The target is a thioesterase family protein from Spirochaetales.

Target sequence: MTHTFYVEVRSYELDAYNHVNNSVYLNYLEYARMQFLKKIGFDYVGMIEEGYMLYVSHIDIKYKHSAKLYDKLAIEVTHIDLGKVSGTFLQVIKNEEGKVCAEAKVTWACVDSTGRPVKIPEKYLVPGLEPELQP

Starting minibinder: GEERMRVFLESMRAFFERLKRLLRELGLDPRSPKARKAIRRMRRFLRIFREQYPDYRSGPFDDDDGKRFDIDAAERFLDAVERR

This is the structural model for those sequences.
């Protein structure tokens, strides 16, 4: 299931050409993933307190239509793959006209306190983390 | 708390309703690897939920928002599907 979150472009996020800096799109993506985890009831804080970490291991991002000051951006988050110790988000950023500004695949991994990849402990698993069942 | 429980229930309901539609309306064979995996995932969430919220009781009067998720009925559905 795709969830959508919103940000409005601020002046300090712009580059010298008055477009959103390409690095800032990564901040928008992270914001939306954190909001997604909160919305599905994932106990991120509890997991960190027990010594586990979810970290981003890879991002494949394509920049398309430029975003500008005061654009209201819709940031889509879809968890498309859940493996044993990792998963993949598909994220799409659109402006108010529906034009795609950026599209990304974000790979995350769960590690324990020693840095080894591990399964998310069952007590933290929530149904909202499962990718949608396909026909 | 109660908010986390409600989010878990809503997400679990959505997963189950999708699985039920695949089995009943879209012809997914319950013995197929895809269906067996989905059924195992659903049973795991039922177990996790019961372990985390042992005082929860399914029933038609637990929620006045219209649609209620009866986790015991959901498990009975899975049992029936696996028996045929």
């Amino acid at each position: 299931m795709t969830h959508t979150f919103y940000v409005e472009v601020r002046s300090y996020e712009l580059d010298a050409y008055n477009h959103v800096n390409n690095s800032v799109y990564l901040n928008y993506l992270e914001y939306a993933r954190m909001q997604f985890l909160k919305k599905i009831g994932f106990d991120y804080v509890g997991m960190i307190e027990e010594g586990y970490m979810l970290y981003v291991s890879h991002i494949d991002i394509k920049y398309k239509h430029s975003a500008k000051l005061y654009d209201k951006l819709a940031i889509e988050v879809t968890h498309i793959d859940l493996g044993k110790v990792s998963g993949t988000f598909l994220q799409v950023i659109k402006n108010e006209e529906g034009k795609v500004c950026a599209e990304a695949k974000v790979t995350w991994a769960c590690v324990d306190s020693t840095g080894r990849p591990v399964k998310i402990p069952e007590k933290y698993l929530v149904p909202g983390l499962e990718p949608e069942l396909q026909p | 708390g109660e908010e986390r429980m409600r989010v878990f229930l809503e997400s679990m309901r959505a997963f189950f309703e999708r699985l039920k539609r695949l089995l009943r309306e879209l012809g997914l064979d319950p013995r197929s690897p895809k269906a067996r995996k989905a059924i195992r995932r659903m049973r795991r969430f039922l177990r996790i939920f019961r372990e985390q919220y042992p005082d929860y009781r399914s029933g038609p009067f637990d929620d006045d928002d219209g649609k209620r998720f009866d986790i015991d009925a959901a498990e009975r559905f899975l049992d029936a599907v696996e028996r045929r």

All structures and outcomes here come from computational prediction and scoring of the interface, without confirmation by experiment.

## Round 1: V7W, S11V, Q52E

With V7W, S11V and Q52E, the design is expected to be a much weaker binder. Originally, binder V7 and S11 rest against target I40 and P127, while binder Q52 hydrogen-bonds to the backbone of target K123. The variant cannot be placed reliably, so crowding by the larger side chains is only a guess.

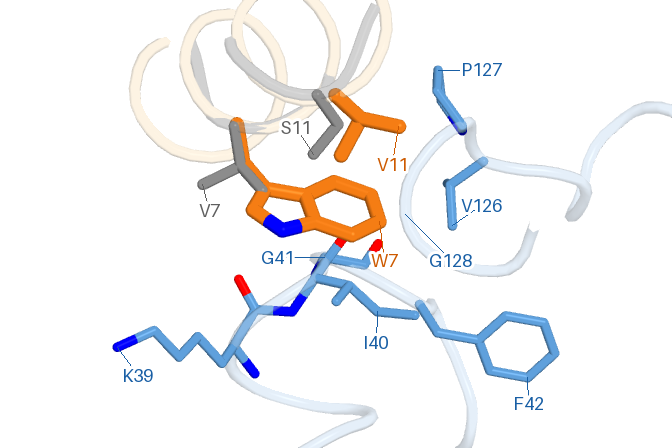
V7W and S11V are overlaid on the earlier pose near target I40 and P127, with old side chains gray, new ones orange and target residues blue. These views use one predicted model apiece and draw its polar contacts as dashes; the description keeps to bonds found in a majority of the models.

## Round 2: K34S, F45M, I48K

The combination of K34S, F45M and I48K is far inferior by the score. It replaces a lysine bonded to the backbone of target Q134 and P135, a ring lying across target L125, V126, P127 and E130, and an isoleucine touching target E122. The new contacts are too uncertain to interpret.

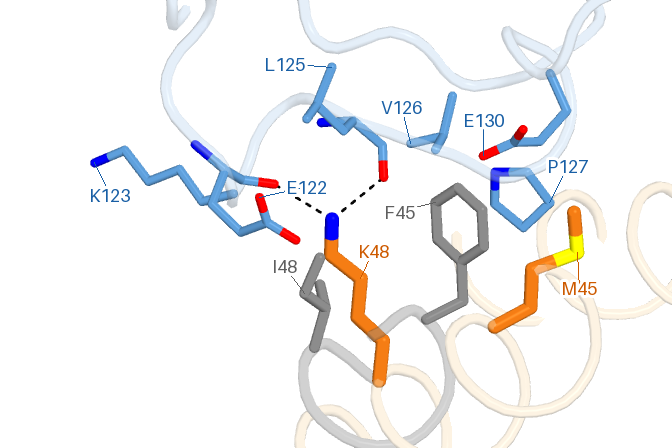
F45M and I48K are shown with target E122, P127 and E130.

## Round 3: R18Y, R44H, F45Q

R18Y, R44H and F45Q are expected to give a much weaker binder, again without a dependable pose. Binder R18 originally holds target L133, and binder R44 forms a salt bridge with target E130. Replacing binder F45 is common to this round and the previous one, which suggests that its ring matters. The starting sequence remains the working design.

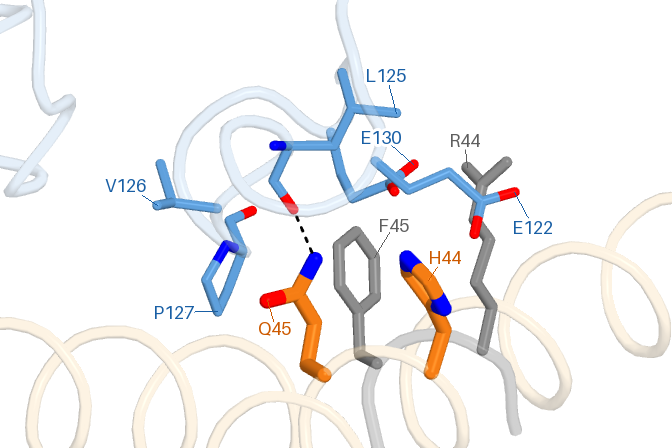
F45Q and R44H appear beside target L125, P127 and E130.

## Round 4: R18Q, L26H, I48V

Together, R18Q, L26H and I48V are superior by the score. On the binder's first helix, Q18 keeps the backbone hydrogen bond to target L133, and H26 reaches target P135, where leucine made no steady contact. On its second helix, V48 still touches target E122.

Elsewhere, binder R44 gains target E122 and L125, while binder L19 loses target L133 and binder F45 loses target L125 and V126. Histidine against proline may help, but its effect is not isolated. All three mutations enter the working design.

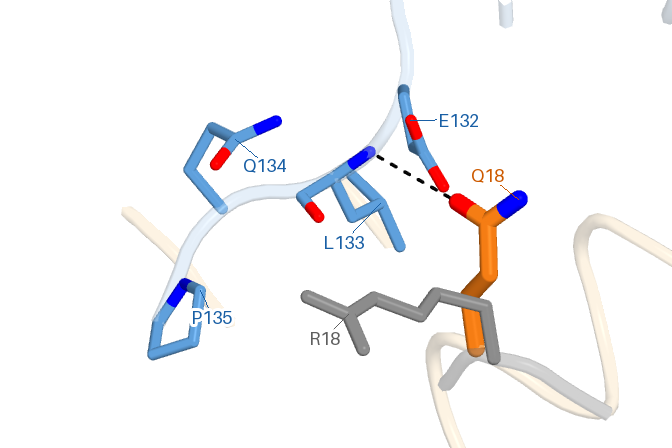
R18Q is shown with target E132 through P135.

## Round 5: S11G

S11G is expected to make a stronger binder and is carried forward. Serine in this first-helix position lies against target P127, whereas glycine only grazes it. Although glycine usually destabilizes helices, removing the side chain may leave more room for the proline or avoid burying a hydroxyl.

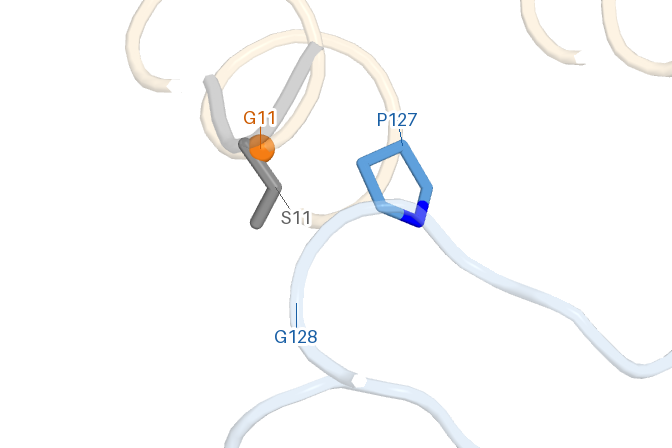
S11G appears beside target P127 and G128.

## Round 6: F8D, F45L, Q52R

By the score, F8D, F45L and Q52R leave the design far inferior, and they are dropped. Binder L45 and R52 keep their predecessors' partners, but binder D8 loses target V126, and binder R4 loses its salt bridge to target D43. New contacts with target L133 and P131 do not compensate. A likely cost is placing a charged aspartate against nonpolar valine and proline.

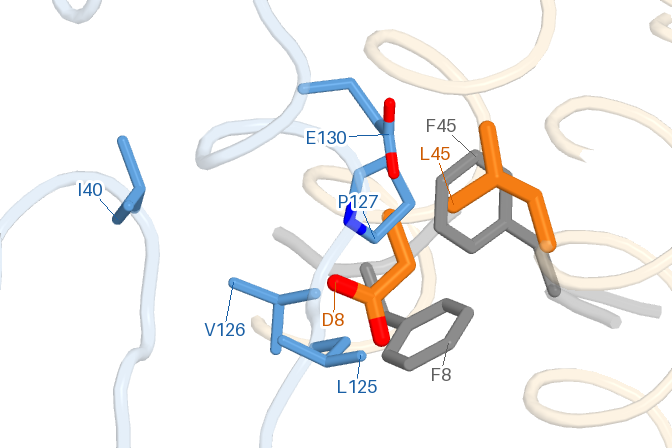
F45L and F8D are shown with target V126, P127 and E130.

## Round 7: R4Q, F15R, F45D

A much weaker binder is expected from R4Q, F15R and F45D. Binder Q4 gives up target G41 and D43. Binder R15 gains target P127 and a backbone hydrogen bond to target P131, but abandons target L133. Binder D45 loses target E130, which may repel it. Both the missing salt bridge and the exchange of rings for charges could contribute.

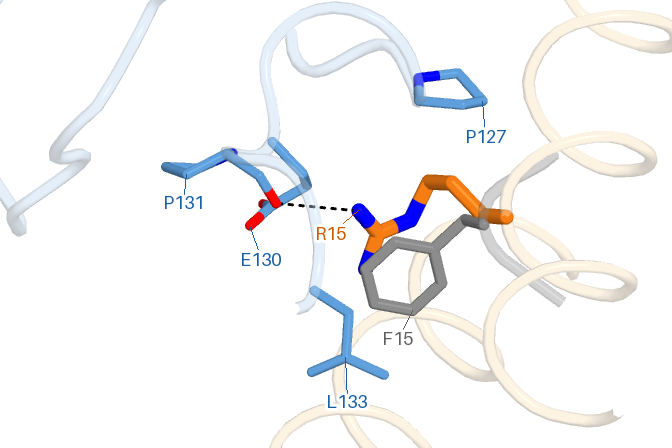
F15R appears with target P127, E130, P131 and L133.

## Round 8: L22R

L22R alone is far inferior by the score. Leucine on the first helix sits against target L133 and P135, while arginine only brushes this stretch, and binder H26 also loses target P135. The target's C-terminal segment appears to need a snug nonpolar partner here.

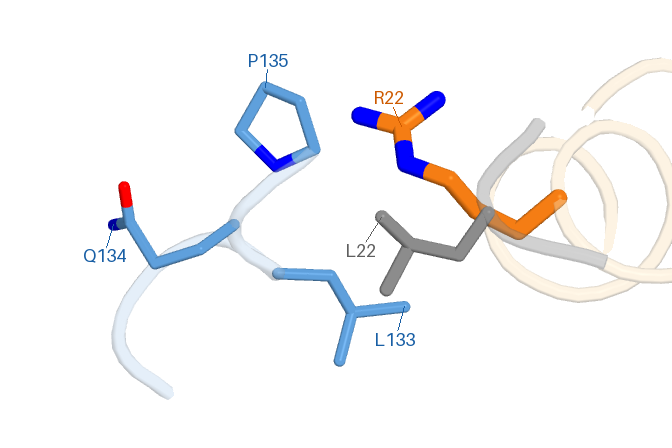
L22R is shown beside target L133, Q134 and P135.

## Round 9: V7L, H26Y, K34E

V7L, H26Y and K34E score about level with the working design, which stays unchanged. Binder L7 extends from target I40 to its neighbors K39 and G41, and binder Y26 retains target P135. Binder E34 loses the hydrogen bonds to target Q134 and P135. Either those bonds matter little or gains elsewhere offset them.

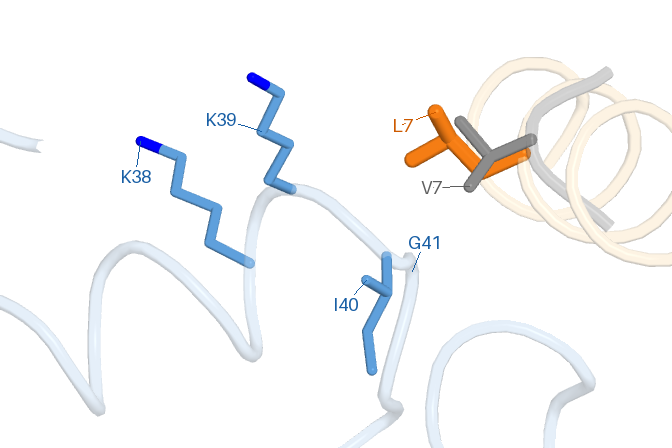
V7L appears with target K39, I40 and G41.

## Round 10: F8W, G11W, R47K

The variant carrying F8W, G11W and R47K is expected to be a weaker binder. Binder W8 still covers target V126 and P127, and binder K47 preserves the salt bridge to target E122. Binder W11 now touches target H3, I40, P127 and G128. That wider contact brings no net benefit, consistent with a preference for little bulk at position 11, though the other mutations may share responsibility.

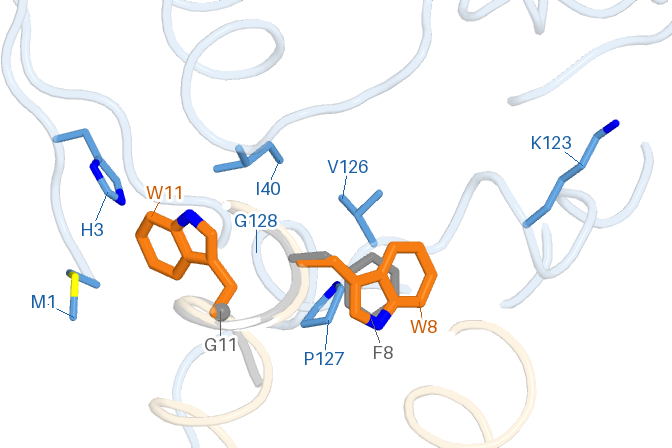
G11W and F8W are shown with target H3, I40, V126 and P127.

## Round 11: M12Y

M12Y is inferior by the score. Both side chains meet target P127 from the first helix, and binder F45 even regains target V126, so the contacts do not explain the decline. Flexible methionine may simply fit more easily than a rigid ring.

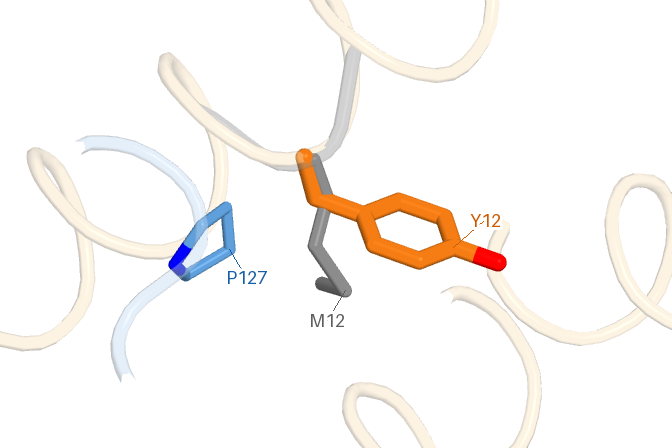
M12Y appears beside target P127.

## Round 12: Q18L, L22F, R44I

Q18L, L22F and R44I are expected to yield a much weaker binder. Binder L18 loses target E132 and the backbone hydrogen bond to target L133, and binder F22 keeps only target P135. Binder I44 retains target E122 but loses target L125 and E130. A looser hold on target L133 is a plausible cause, as in round 8.

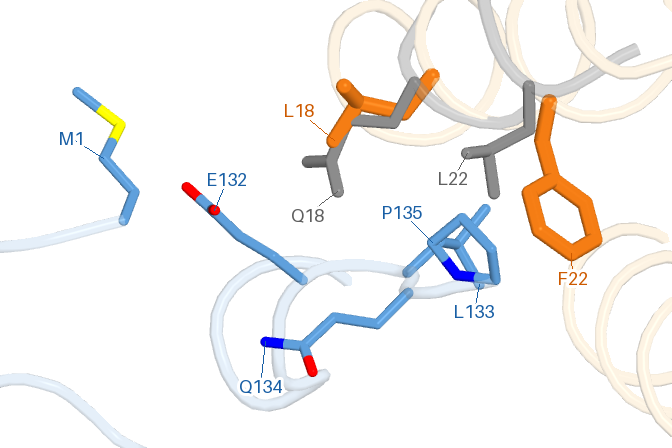
L22F and Q18L are shown with target E132, L133 and P135.

## Round 13: F45N

On its own, F45N is inferior by the score. Asparagine keeps target P127 but no longer reaches target E130. Binder L19 regains target L133 and binder R41 bonds to the backbone of target L82, without making up the difference. A small polar amide probably cannot replace the broad surface of phenylalanine.

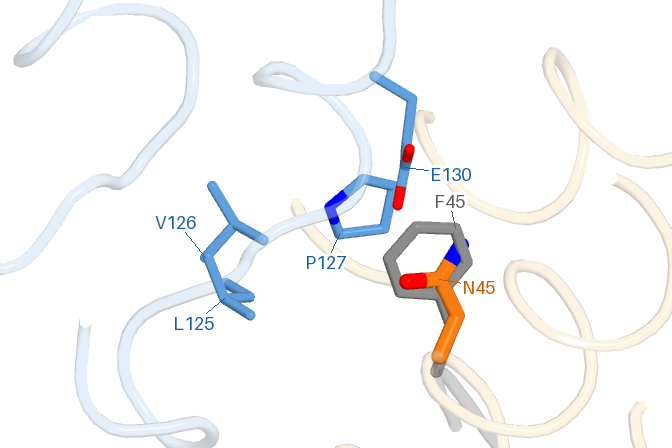
F45N appears with target V126, P127 and E130.

## Round 14: R4G, V7M, R47M

With R4G, V7M and R47M, the design is expected to be a weaker binder. Removing the arginines eliminates their salt bridges to target D43 and E122, while binder M7 adds target G41. Binder R44 shifts its salt bridge from target E130 to E122 and leaves target L125, and binder V48 loses target E122. Reduced charge pairing may account for the result.

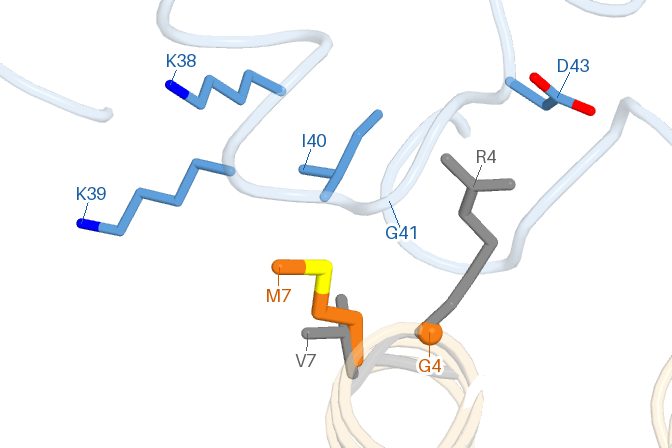
V7M and R4G are shown with target I40, G41 and D43.

## Round 15: R4H, K34I, R44K

R4H, K34I and R44K prove inferior by the score. Binder H4 trades the salt bridge with target D43 for a backbone hydrogen bond to target G41. The side chain of binder I34 cannot hydrogen-bond to target Q134 or P135, and binder K44 engages only target E122. No single loss can be blamed, and the working design remains that of round 5.

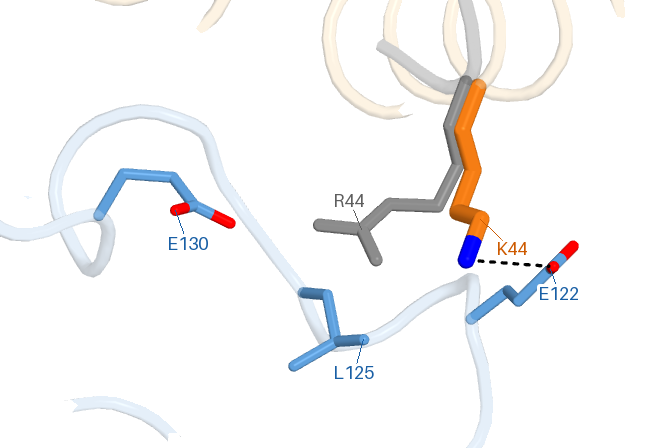
R44K appears with target E122, L125 and E130.

## Round 16: V7A, F8Y, Q52L

V7A, F8Y and Q52L are expected to produce a stronger binder, and all join the working design. Binder A7 still meets target I40, and binder Y8 keeps a ring against target V126 and P127. Binder L52 gives up the hydrogen bond to target K123, and binder R44 loses its salt bridge to target E130. These contacts do not explain the gain, but they suggest that neither polar interaction is essential.

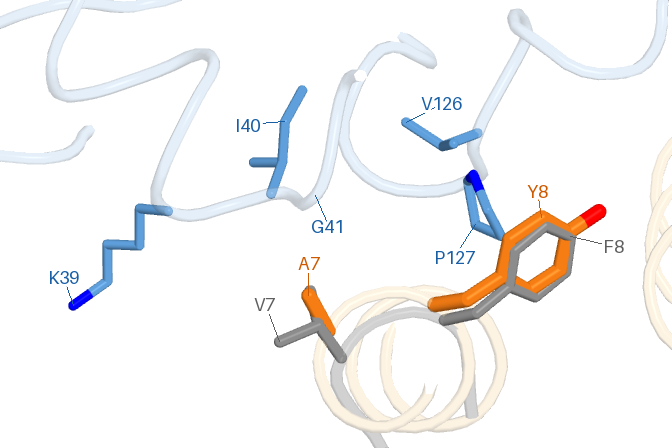
F8Y and V7A are shown with target I40, V126 and P127.

## Round 17: Y8F, K34R, F45Y

The set Y8F, K34R and F45Y is inferior by the score and is discarded. Binder F8 keeps the same partners, while binder Y45 adds target V126 and a hydrogen bond to target E130. However, binder R34 bonds only to target Q134, and binder R44 loses target L125. The cost could lie with any of the three mutations.

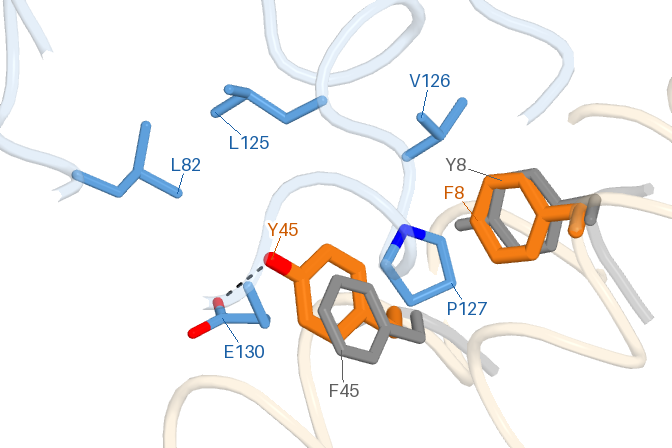
F45Y and Y8F appear with target V126, P127 and E130.

## What the target favors

The best design comes from round 16 and is far superior to the start by the score. It carries V7A, F8Y, S11G, R18Q, L26H, I48V and Q52L.

Final sequence: GEERMRAYLEGMRAFFEQLKRLLREHGLDPRSPKARKAIRRMRRFLRVFRELYPDYRSGPFDDDDGKRFDIDAAERFLDAVERR

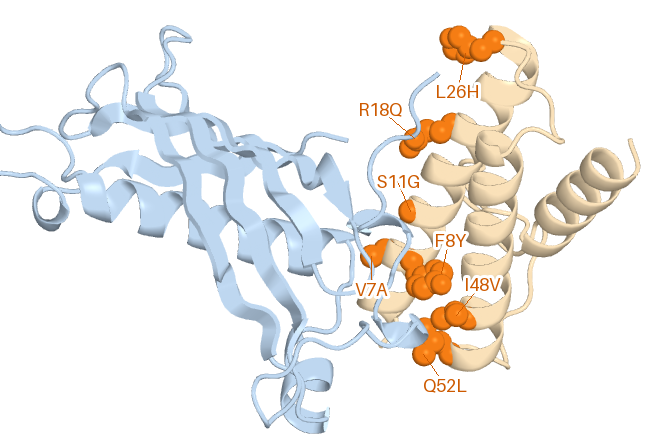
The whole complex is shown with the target pale blue, the binder pale orange and side chains that differ from the start as orange spheres.

The predictions favor two binder helices that cover the target's C-terminal loop with closely fitted, mostly nonpolar side chains. Around target P127, single mutations support glycine at binder position 11, methionine at 12 and phenylalanine at 45, while combined changes suggest an aromatic residue at 8. Around target L133 and P135, binder L22 has the clearest support, accompanied by F15, the hydrogen bond donor Q18 and a ring at 26.

At the edges, the favored designs pair binder R4, R41 and R47 with target D43, E130 and E122, respectively, although none of these pairs is tested alone. The hydrogen bonds from binder positions 34 and 52 appear more negotiable.

The predictions disfavor arginine at binder position 22, tyrosine at 12 and a small polar residue at 45. Less directly, they argue against bulk at 11, charges at 8 or 15, and loss of the arginine at 4. Additional contacts alone do not reliably improve predicted binding.